Designing a nanobody against a Bacteroidota HMA domain

The target is an HMA (heavy-metal-associated) domain-containing protein from Bacteroidota, possibly just one domain of it. The binding site spans a helical stretch, neighbouring strands and nearby loops.

Target sequence: MNTLKFKSNINCTGCLSKVTPVMNDEKAIQQWDVNLEHDDRTLTVETNDLSAEEVQKIVGKVGFKAQLIED

The binder is a nanobody of 124 residues, numbered sequentially along the chain rather than by an antibody scheme.

Starting sequence: QVQLQESGGGLVQAGDSLRLSCAASGRTDTIRLMGWFRQAPGKEREFVAGIDWSSGRTHYADFVKGRFTISRDNVKNTVYLQMNSLKPEDTAVYYCAALTLEYEGGKRKWETYWGQGTQVTVSS

A model of the two together, with the target as the first chain:
């Protein structure tokens, strides 16, 4: 189980309403969340099988961007 | 479960104002975002305005251009949309939405709930 964190542009009700169904329907995603209290709108994804690039493609299909946070 | 009840729609003339209300009930402790969407005949539902429930941060679609204001009453679990300077192009069914963070099988999951919609008609 890998945890991927991204800086995102998912910033509001309209954004999240589009992102939620695609993330919920993705079987390779075990859990996901967006931290709406952080300015970065941190997108956290727990997955066994997806790379950061694959997550970026999923959110990109509904018009959003995610930049991998490397610590 | 969250239930949403809109009110305040109606028929008005261009230049008029209306105030929409949306009251949430049920598991309202799960609400993280609320907002308004609209759908005109033959068009897709589009975002109008939203508010972060904990921070109070607001976001507006570009077409709003300062004419609409979203606000909230956390005690009543109610969100409002003040619509000023209405145009015929604003004619649509306005839907309230709540986005919740819920537990399902020990995991957190976002869910979306919609109201029934309230008609706003702006005549020229």
């Amino acid at each position: 189980m890998n945890t991927l964190k991204f800086k995102s542009n998912i910033n509001c009700t309209g954004c999240l309403s589009k992102v939620t169904p695609v993330m919920n329907d993705e079987k390779a995603i075990q859990q996901w969340d967006v931290n709406l209290e952080h300015d970065d709108r941190t997108l956290t994804v727990e997955t066994n099988d997806l790379s950061a690039e694959e997550v970026q493609k999923i959110v990109g299909k509904v018009g959003f961007k995610a930049q991998l946070i490397e610590d | 479960q969250v239930q949403l009840q809109e009110s305040g729609g109606g028929l008005v003339q261009a230049g008029d104002s209306l105030r929409l209300s949306c009251a949430a009930s049920g598991r309202t402790d799960t609400i993280r975002l609320m907002g308004w969407f609209r759908q005109a005949p033959g068009k897709e539902r589009e975002f109008v305005a939203g508010i972060d429930w904990s921070s109070g941060r607001t976001h507006y679609a570009d077409f709003v251009k300062g004419r609409f204001t979203i606000s909230r009453d956390n005690v009543k679990n109610t969100v409002y949309l003040q619509m000023n300077s209405l145009k015929p192009e604003d004619t649509a069914v306005y839907y309230c939405a709540a986005l919740t963070l819920e537990y399902e099988g020990g995991k957190r999951k976002w869910e979306t709930y919609w109201g029934q919609g309230t008609q706003v008609t702006v005549s020229s």

All structures and outcomes here are computed predictions, unverified by measurement. Each variant is compared with the parent sequence, meaning the best design up to that point.

How would binding shift if the binder took on L33S and S54R? It would probably stay about the same. In CDR1, Leu33 packs against the target's Thr13, Leu16 and Leu36, whereas serine hydrogen-bonds to Thr13. In CDR2, Ser54 hydrogen-bonds to the target's Glu37, whereas arginine only rests against it. The separate effects are unknown, and the parent sequence stays.

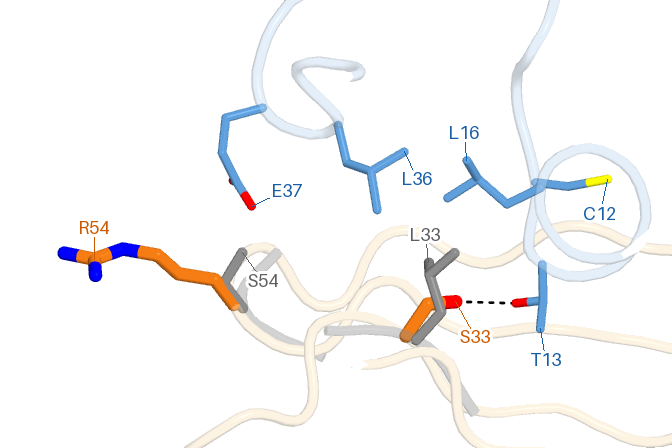
L33S and S54R near the target's Thr13, Leu16, Leu36 and Glu37, with old side chains in gray, new ones in orange and target residues in blue. In every panel, a dashed line is a polar contact in that particular model; the discussion ignores those that don't recur across predictions.

Does the variant with K107D and R108K bind more tightly or more loosely than the parent sequence? Neither, according to the prediction. In CDR3, Lys107 grazes the target's Gln30 and Gln31, while aspartate packs on Gln31. Lysine at 108 preserves the arginine's salt bridge to the target's Asp33, which may explain the tolerance. Neither change is kept.

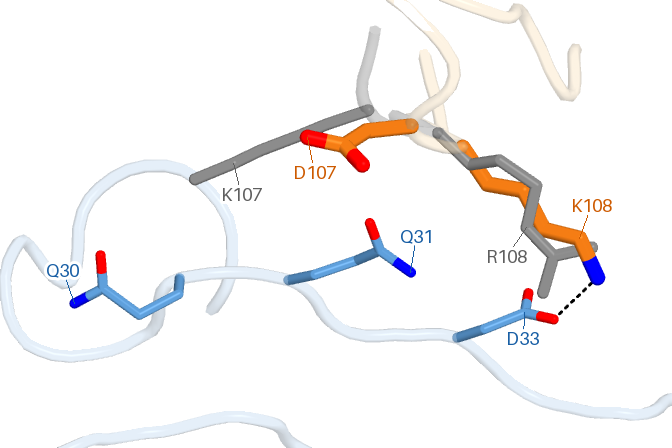
K107D and R108K beside the target's Gln30, Gln31 and Asp33.

What happens with W110R? Predicted binding gets much weaker, and the change is discarded. Trp110 in CDR3 lies against the target's Leu16, Thr20, Trp32 and Leu36, hydrogen-bonds to Asp33 and reaches Asn24 through a backbone hydrogen bond. With arginine, no reliable pose emerges. A flexible, charged side chain is probably a poor substitute for a broad ring on this largely nonpolar patch.

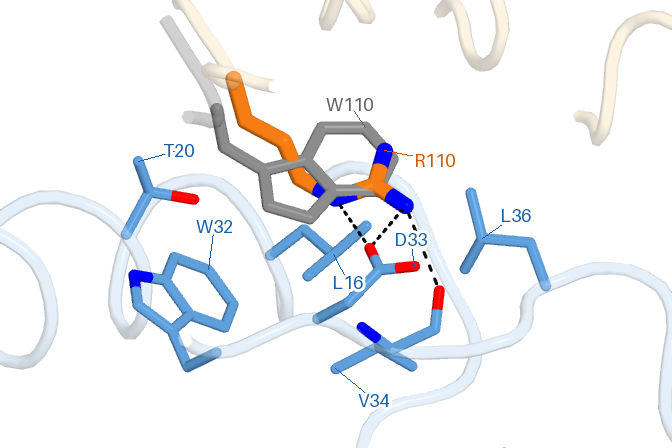
W110R among the target's Leu16, Thr20, Trp32, Asp33 and Leu36.

Would you keep the G35L variant or drop it? Drop it, since modelled binding suffers. Gly35 in CDR1 only brushes the target's Thr13, and leucine leaves the binder's placement uncertain. There may be too little room here for a bulky side chain.

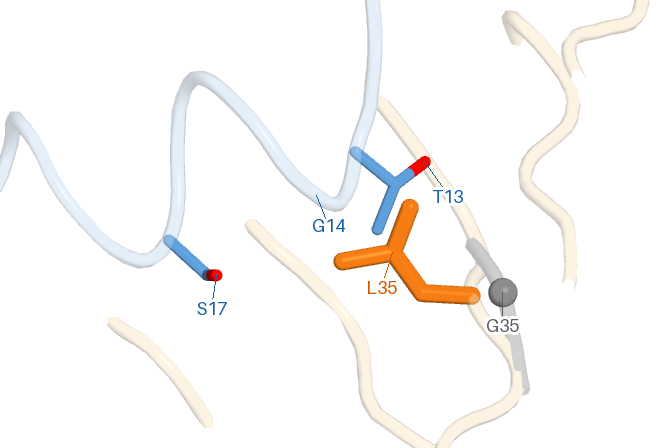
G35L near the target's Thr13, Gly14 and Ser17, with the variant laid onto the earlier design's pose.

Should you worry about S54N? No, it is predicted to leave binding alone, and the parent sequence stands. The serine's hydrogen bond to the target's Glu37 gives way to a faint touch from asparagine, suggesting that this bond contributes little.

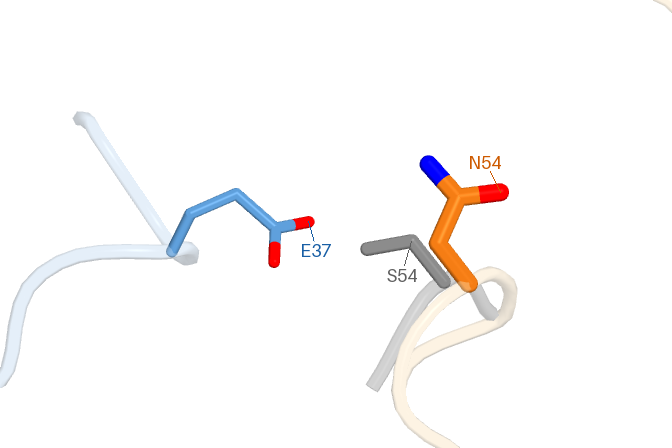
S54N beside the target's Glu37.

How would binding respond to S54T? It would probably not shift, so serine stays. Threonine retains a hydroxyl group, yet it neither reproduces the bond to the target's Glu37 nor finds another lasting contact.

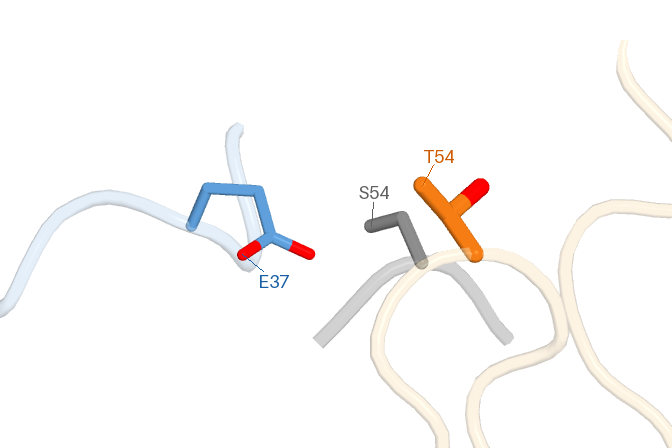
S54T with the target's Glu37.

Is the S54W variant a tighter or a looser binder? It is expected to bind about as well and is not adopted. Tryptophan gives up the bond to Glu37 and has no stable partner on the target. Tolerance of so large a ring suggests that position 54 sits at the open edge of the interface.

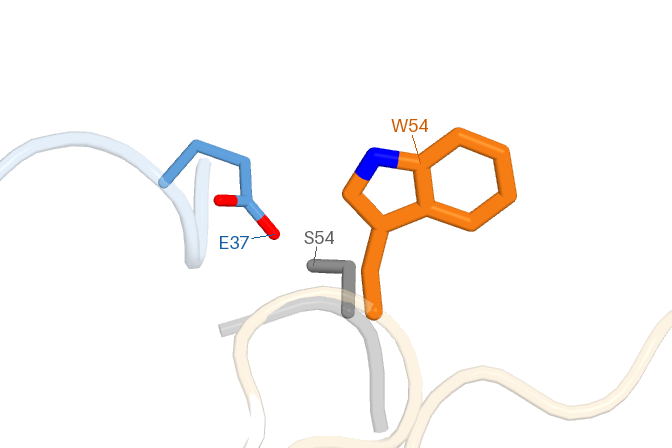
S54W near the target's Glu37.

What happens if we go with G50D? Computed binding weakens, so glycine remains. Like Gly35, this CDR2 residue makes only slight contact with the target's Thr13, and the variant has no dependable pose. Aspartate may crowd the space or bury a charge without a partner.

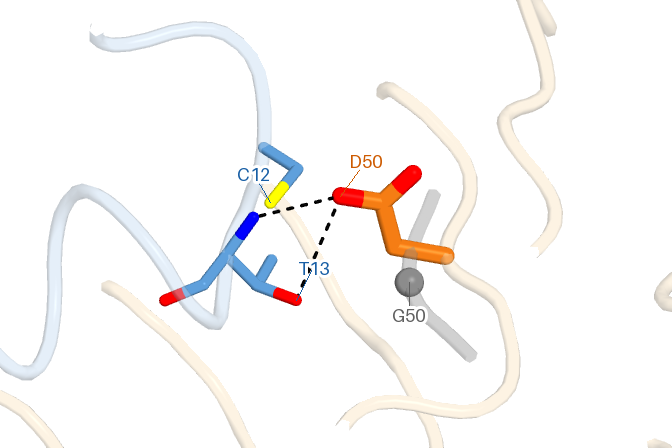
G50D near the target's Cys12 and Thr13.

Would you keep L99I or drop it? Keep it: predicted binding improves, and this variant becomes the parent sequence. Leu99 in CDR3 packs on the target's Leu16 and Ser17, and isoleucine holds both while adding Thr13. Branching closer to the backbone seems to fit the helix better in this setting.

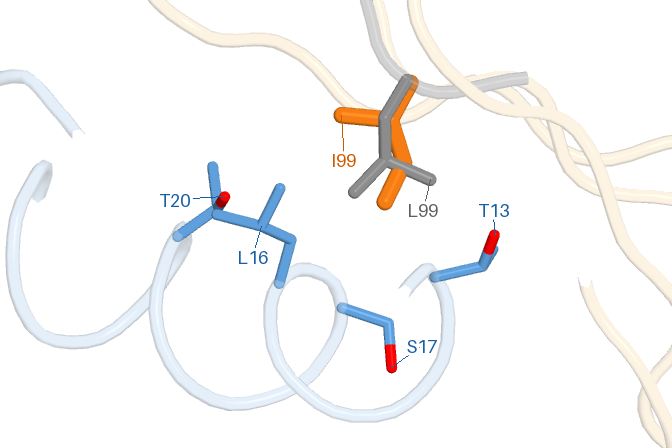
L99I facing the target's Thr13, Leu16, Ser17 and Thr20.

Is H59F cause for concern? Yes, binding is predicted to worsen, and histidine stays. Either ring at this CDR2 position packs on the target's Cys12, and the variant even loses an unfavorable approach between the binder's Asp52 and the target's Glu37. The contacts do not explain the decline.

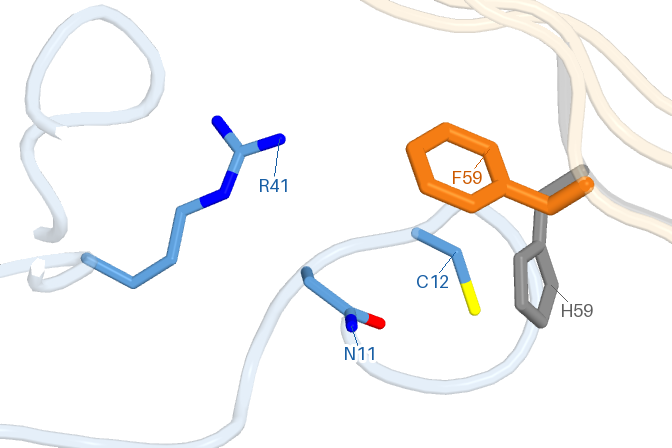
H59F near the target's Asn11, Cys12 and Arg41.

How would binding shift if the binder took on L33I? It would likely weaken, so the change is left out. Isoleucine keeps the target's Thr13 and Leu16 but loses Leu36, and the binder moves. Thr13 loses its hydrogen bond to the backbone of the binder's Met34 and its packing with framework residues Phe37 and Phe47. New contacts, from Phe47 to the target's Ser17 and Lys18 and from Asp52 to Thr13, apparently do not compensate.

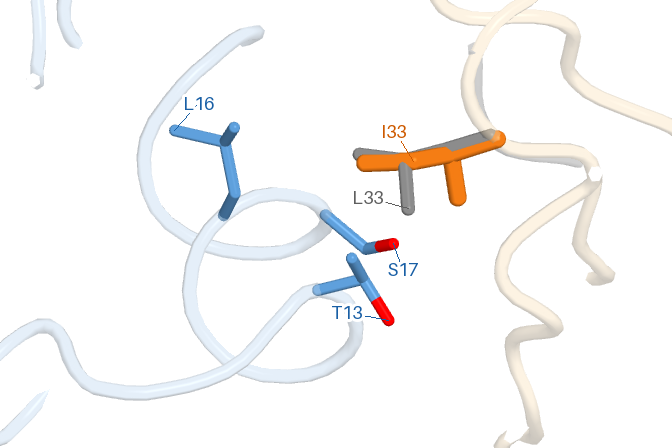
L33I near the target's Thr13, Leu16 and Ser17, with the old binder laid onto the new pose.

Does the variant with R57D and I99R bind more tightly or more loosely? Far more loosely in the prediction, and both changes are discarded. In the parent sequence, Arg57 of CDR2 lies near the target's like-charged Arg41, while Ile99 packs on Thr13, Leu16 and Ser17. The variant has no trustworthy pose. A charge forced against Leu16 is a plausible cause, but the two changes cannot be separated.

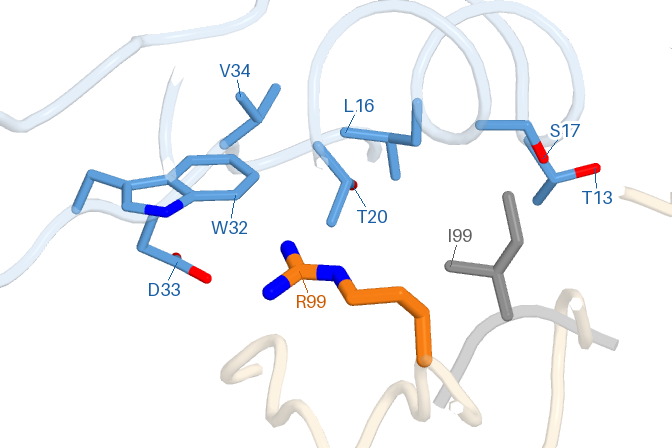
I99R with the target's Thr13, Leu16, Ser17, Thr20 and Trp32.

What happens with R57K? Modelled binding is roughly unchanged, and the parent sequence stays. The binder's Asp52 no longer sits close to the target's Glu37, but lysine, like arginine, puts a positive charge near the target's Arg41, so any repulsion there presumably persists.

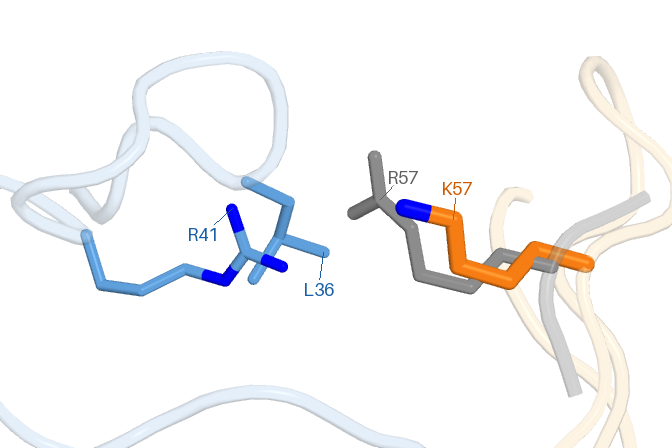
R57K near the target's Leu36 and Arg41.

Would you keep the L33Y variant or drop it? Drop it, as predicted binding falls. Like isoleucine, tyrosine touches the target's Thr13 and Leu16 but misses Leu36. The binder again shifts, parting Met34, Phe37 and Phe47 from Thr13, although Phe47 reaches the target's Lys18 and Lys107 forms a salt bridge with its Glu46. Since the earlier variant containing serine was tolerated, awkward shape seems a likelier cause than the missing Leu36 contact.

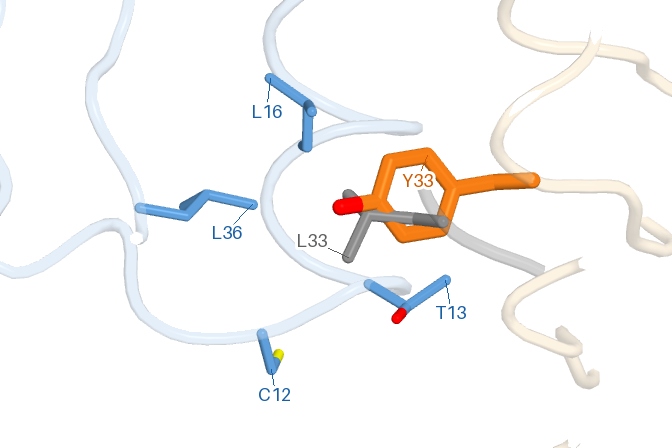
L33Y among the target's Cys12, Thr13, Leu16 and Leu36.

Should you worry about T112M? No, it is expected to enhance binding, and it joins L99I in the parent sequence. Thr112 in CDR3 only skims the target's Ser17 and Thr20, whereas the longer methionine settles against Ser17. The binder's Lys107 and Trp110 also gain packing on the target's Gln31 and Val34, respectively, while Arg108 loses packing on Asp33. The added nonpolar reach probably helps seat the loop.

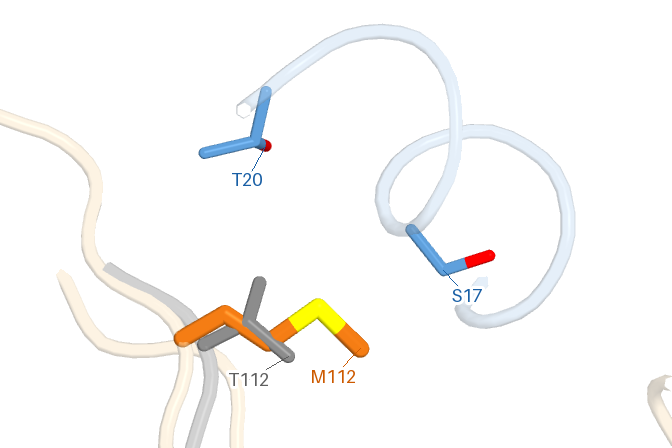
T112M facing the target's Ser17 and Thr20.

How would binding shift with S54Y and R57S together? Probably very little, so this variant is not adopted. Ser54's hydrogen bond to the target's Glu37 disappears, as do Arg57's bond to the Leu36 backbone and its closeness to Arg41. Neither new residue holds a lasting contact. Elsewhere, the binder's Arg32 and Lys107 form salt bridges with the target's Glu37 and Glu46, respectively, so gains and losses may cancel.

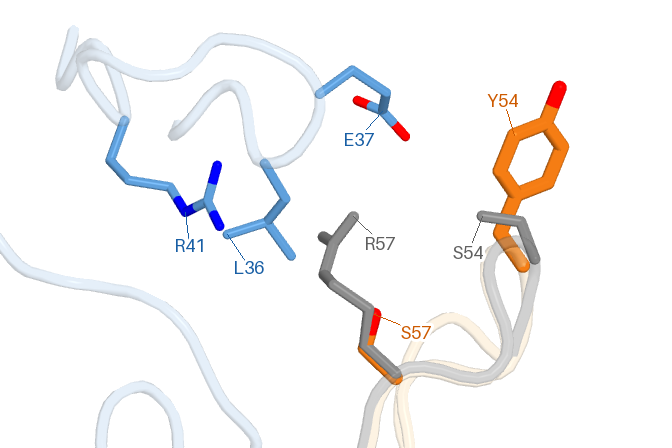
S54Y and R57S near the target's Leu36, Glu37 and Arg41.

Does the variant with R57S and I99L bind more tightly or more loosely? It is predicted to bind far more tightly and becomes the parent sequence. Serine again gives up the bond to the target's Leu36 backbone and removes the charge near Arg41. Ile99 in the previous parent packs on Thr13 and Leu16, and the restored leucine adds Thr20.

The binder also shifts: its Asp52 hydrogen-bonds to the target's Thr13, His59 meets Gly14, and Phe47 meets Lys18. Leu33 leaves the target's Leu16 and Leu36, and the Met34 backbone bond is lost, so these contacts appear dispensable in the new pose. R57S made little difference alongside S54Y, and isoleucine earlier outdid leucine at 99, so the gain probably depends on the combination and its surroundings.

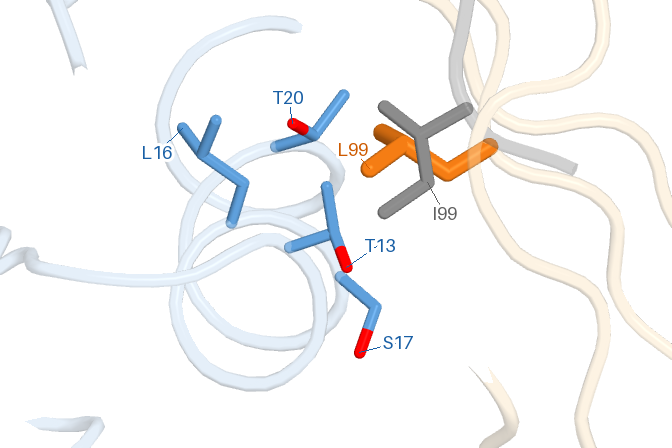
I99L facing the target's Thr13, Leu16, Ser17 and Thr20.

This last variant is the best overall. It differs from the start only by R57S and T112M, has a confidently modelled interface and is predicted to bind far better.

Final sequence: QVQLQESGGGLVQAGDSLRLSCAASGRTDTIRLMGWFRQAPGKEREFVAGIDWSSGSTHYADFVKGRFTISRDNVKNTVYLQMNSLKPEDTAVYYCAALTLEYEGGKRKWEMYWGQGTQVTVSS

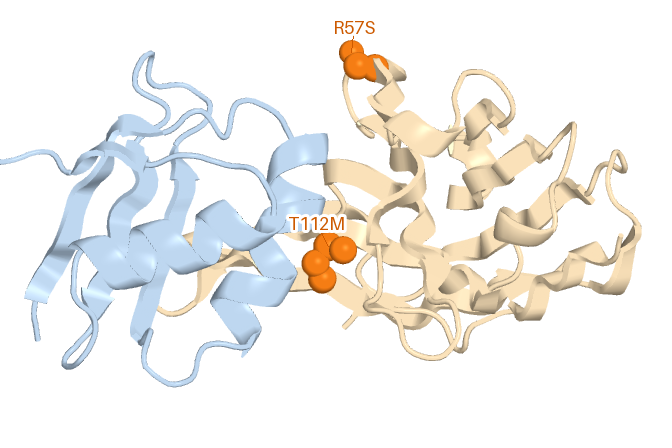
The whole final complex, with the target in pale blue, the binder in pale orange and side chains that differ from the start as orange spheres.

For this target, the predictions favor an interface carried largely by CDR3: tryptophan at 110 against Leu16 and Trp32, a branched nonpolar residue at 99 against Thr13 and Leu16, and methionine at 112 along Ser17, Thr20 and Pro21. In the final model, the binder's Lys107 and Arg108 pair with the target's Glu46 and Asp33, though the charge at 107 seems optional.

Outside CDR3, the predictions favor leucine at 33, histidine at 59 beside the target's Cys12, and glycine at 35 and 50 near its Thr13. Small, uncharged serine suits 57 when combined with Leu99 and Met112, while 54 accepts many side chains. They argue against arginine at 110, pairing Asp57 with Arg99, added bulk or charge at the two glycines, isoleucine or tyrosine at 33, and phenylalanine at 59.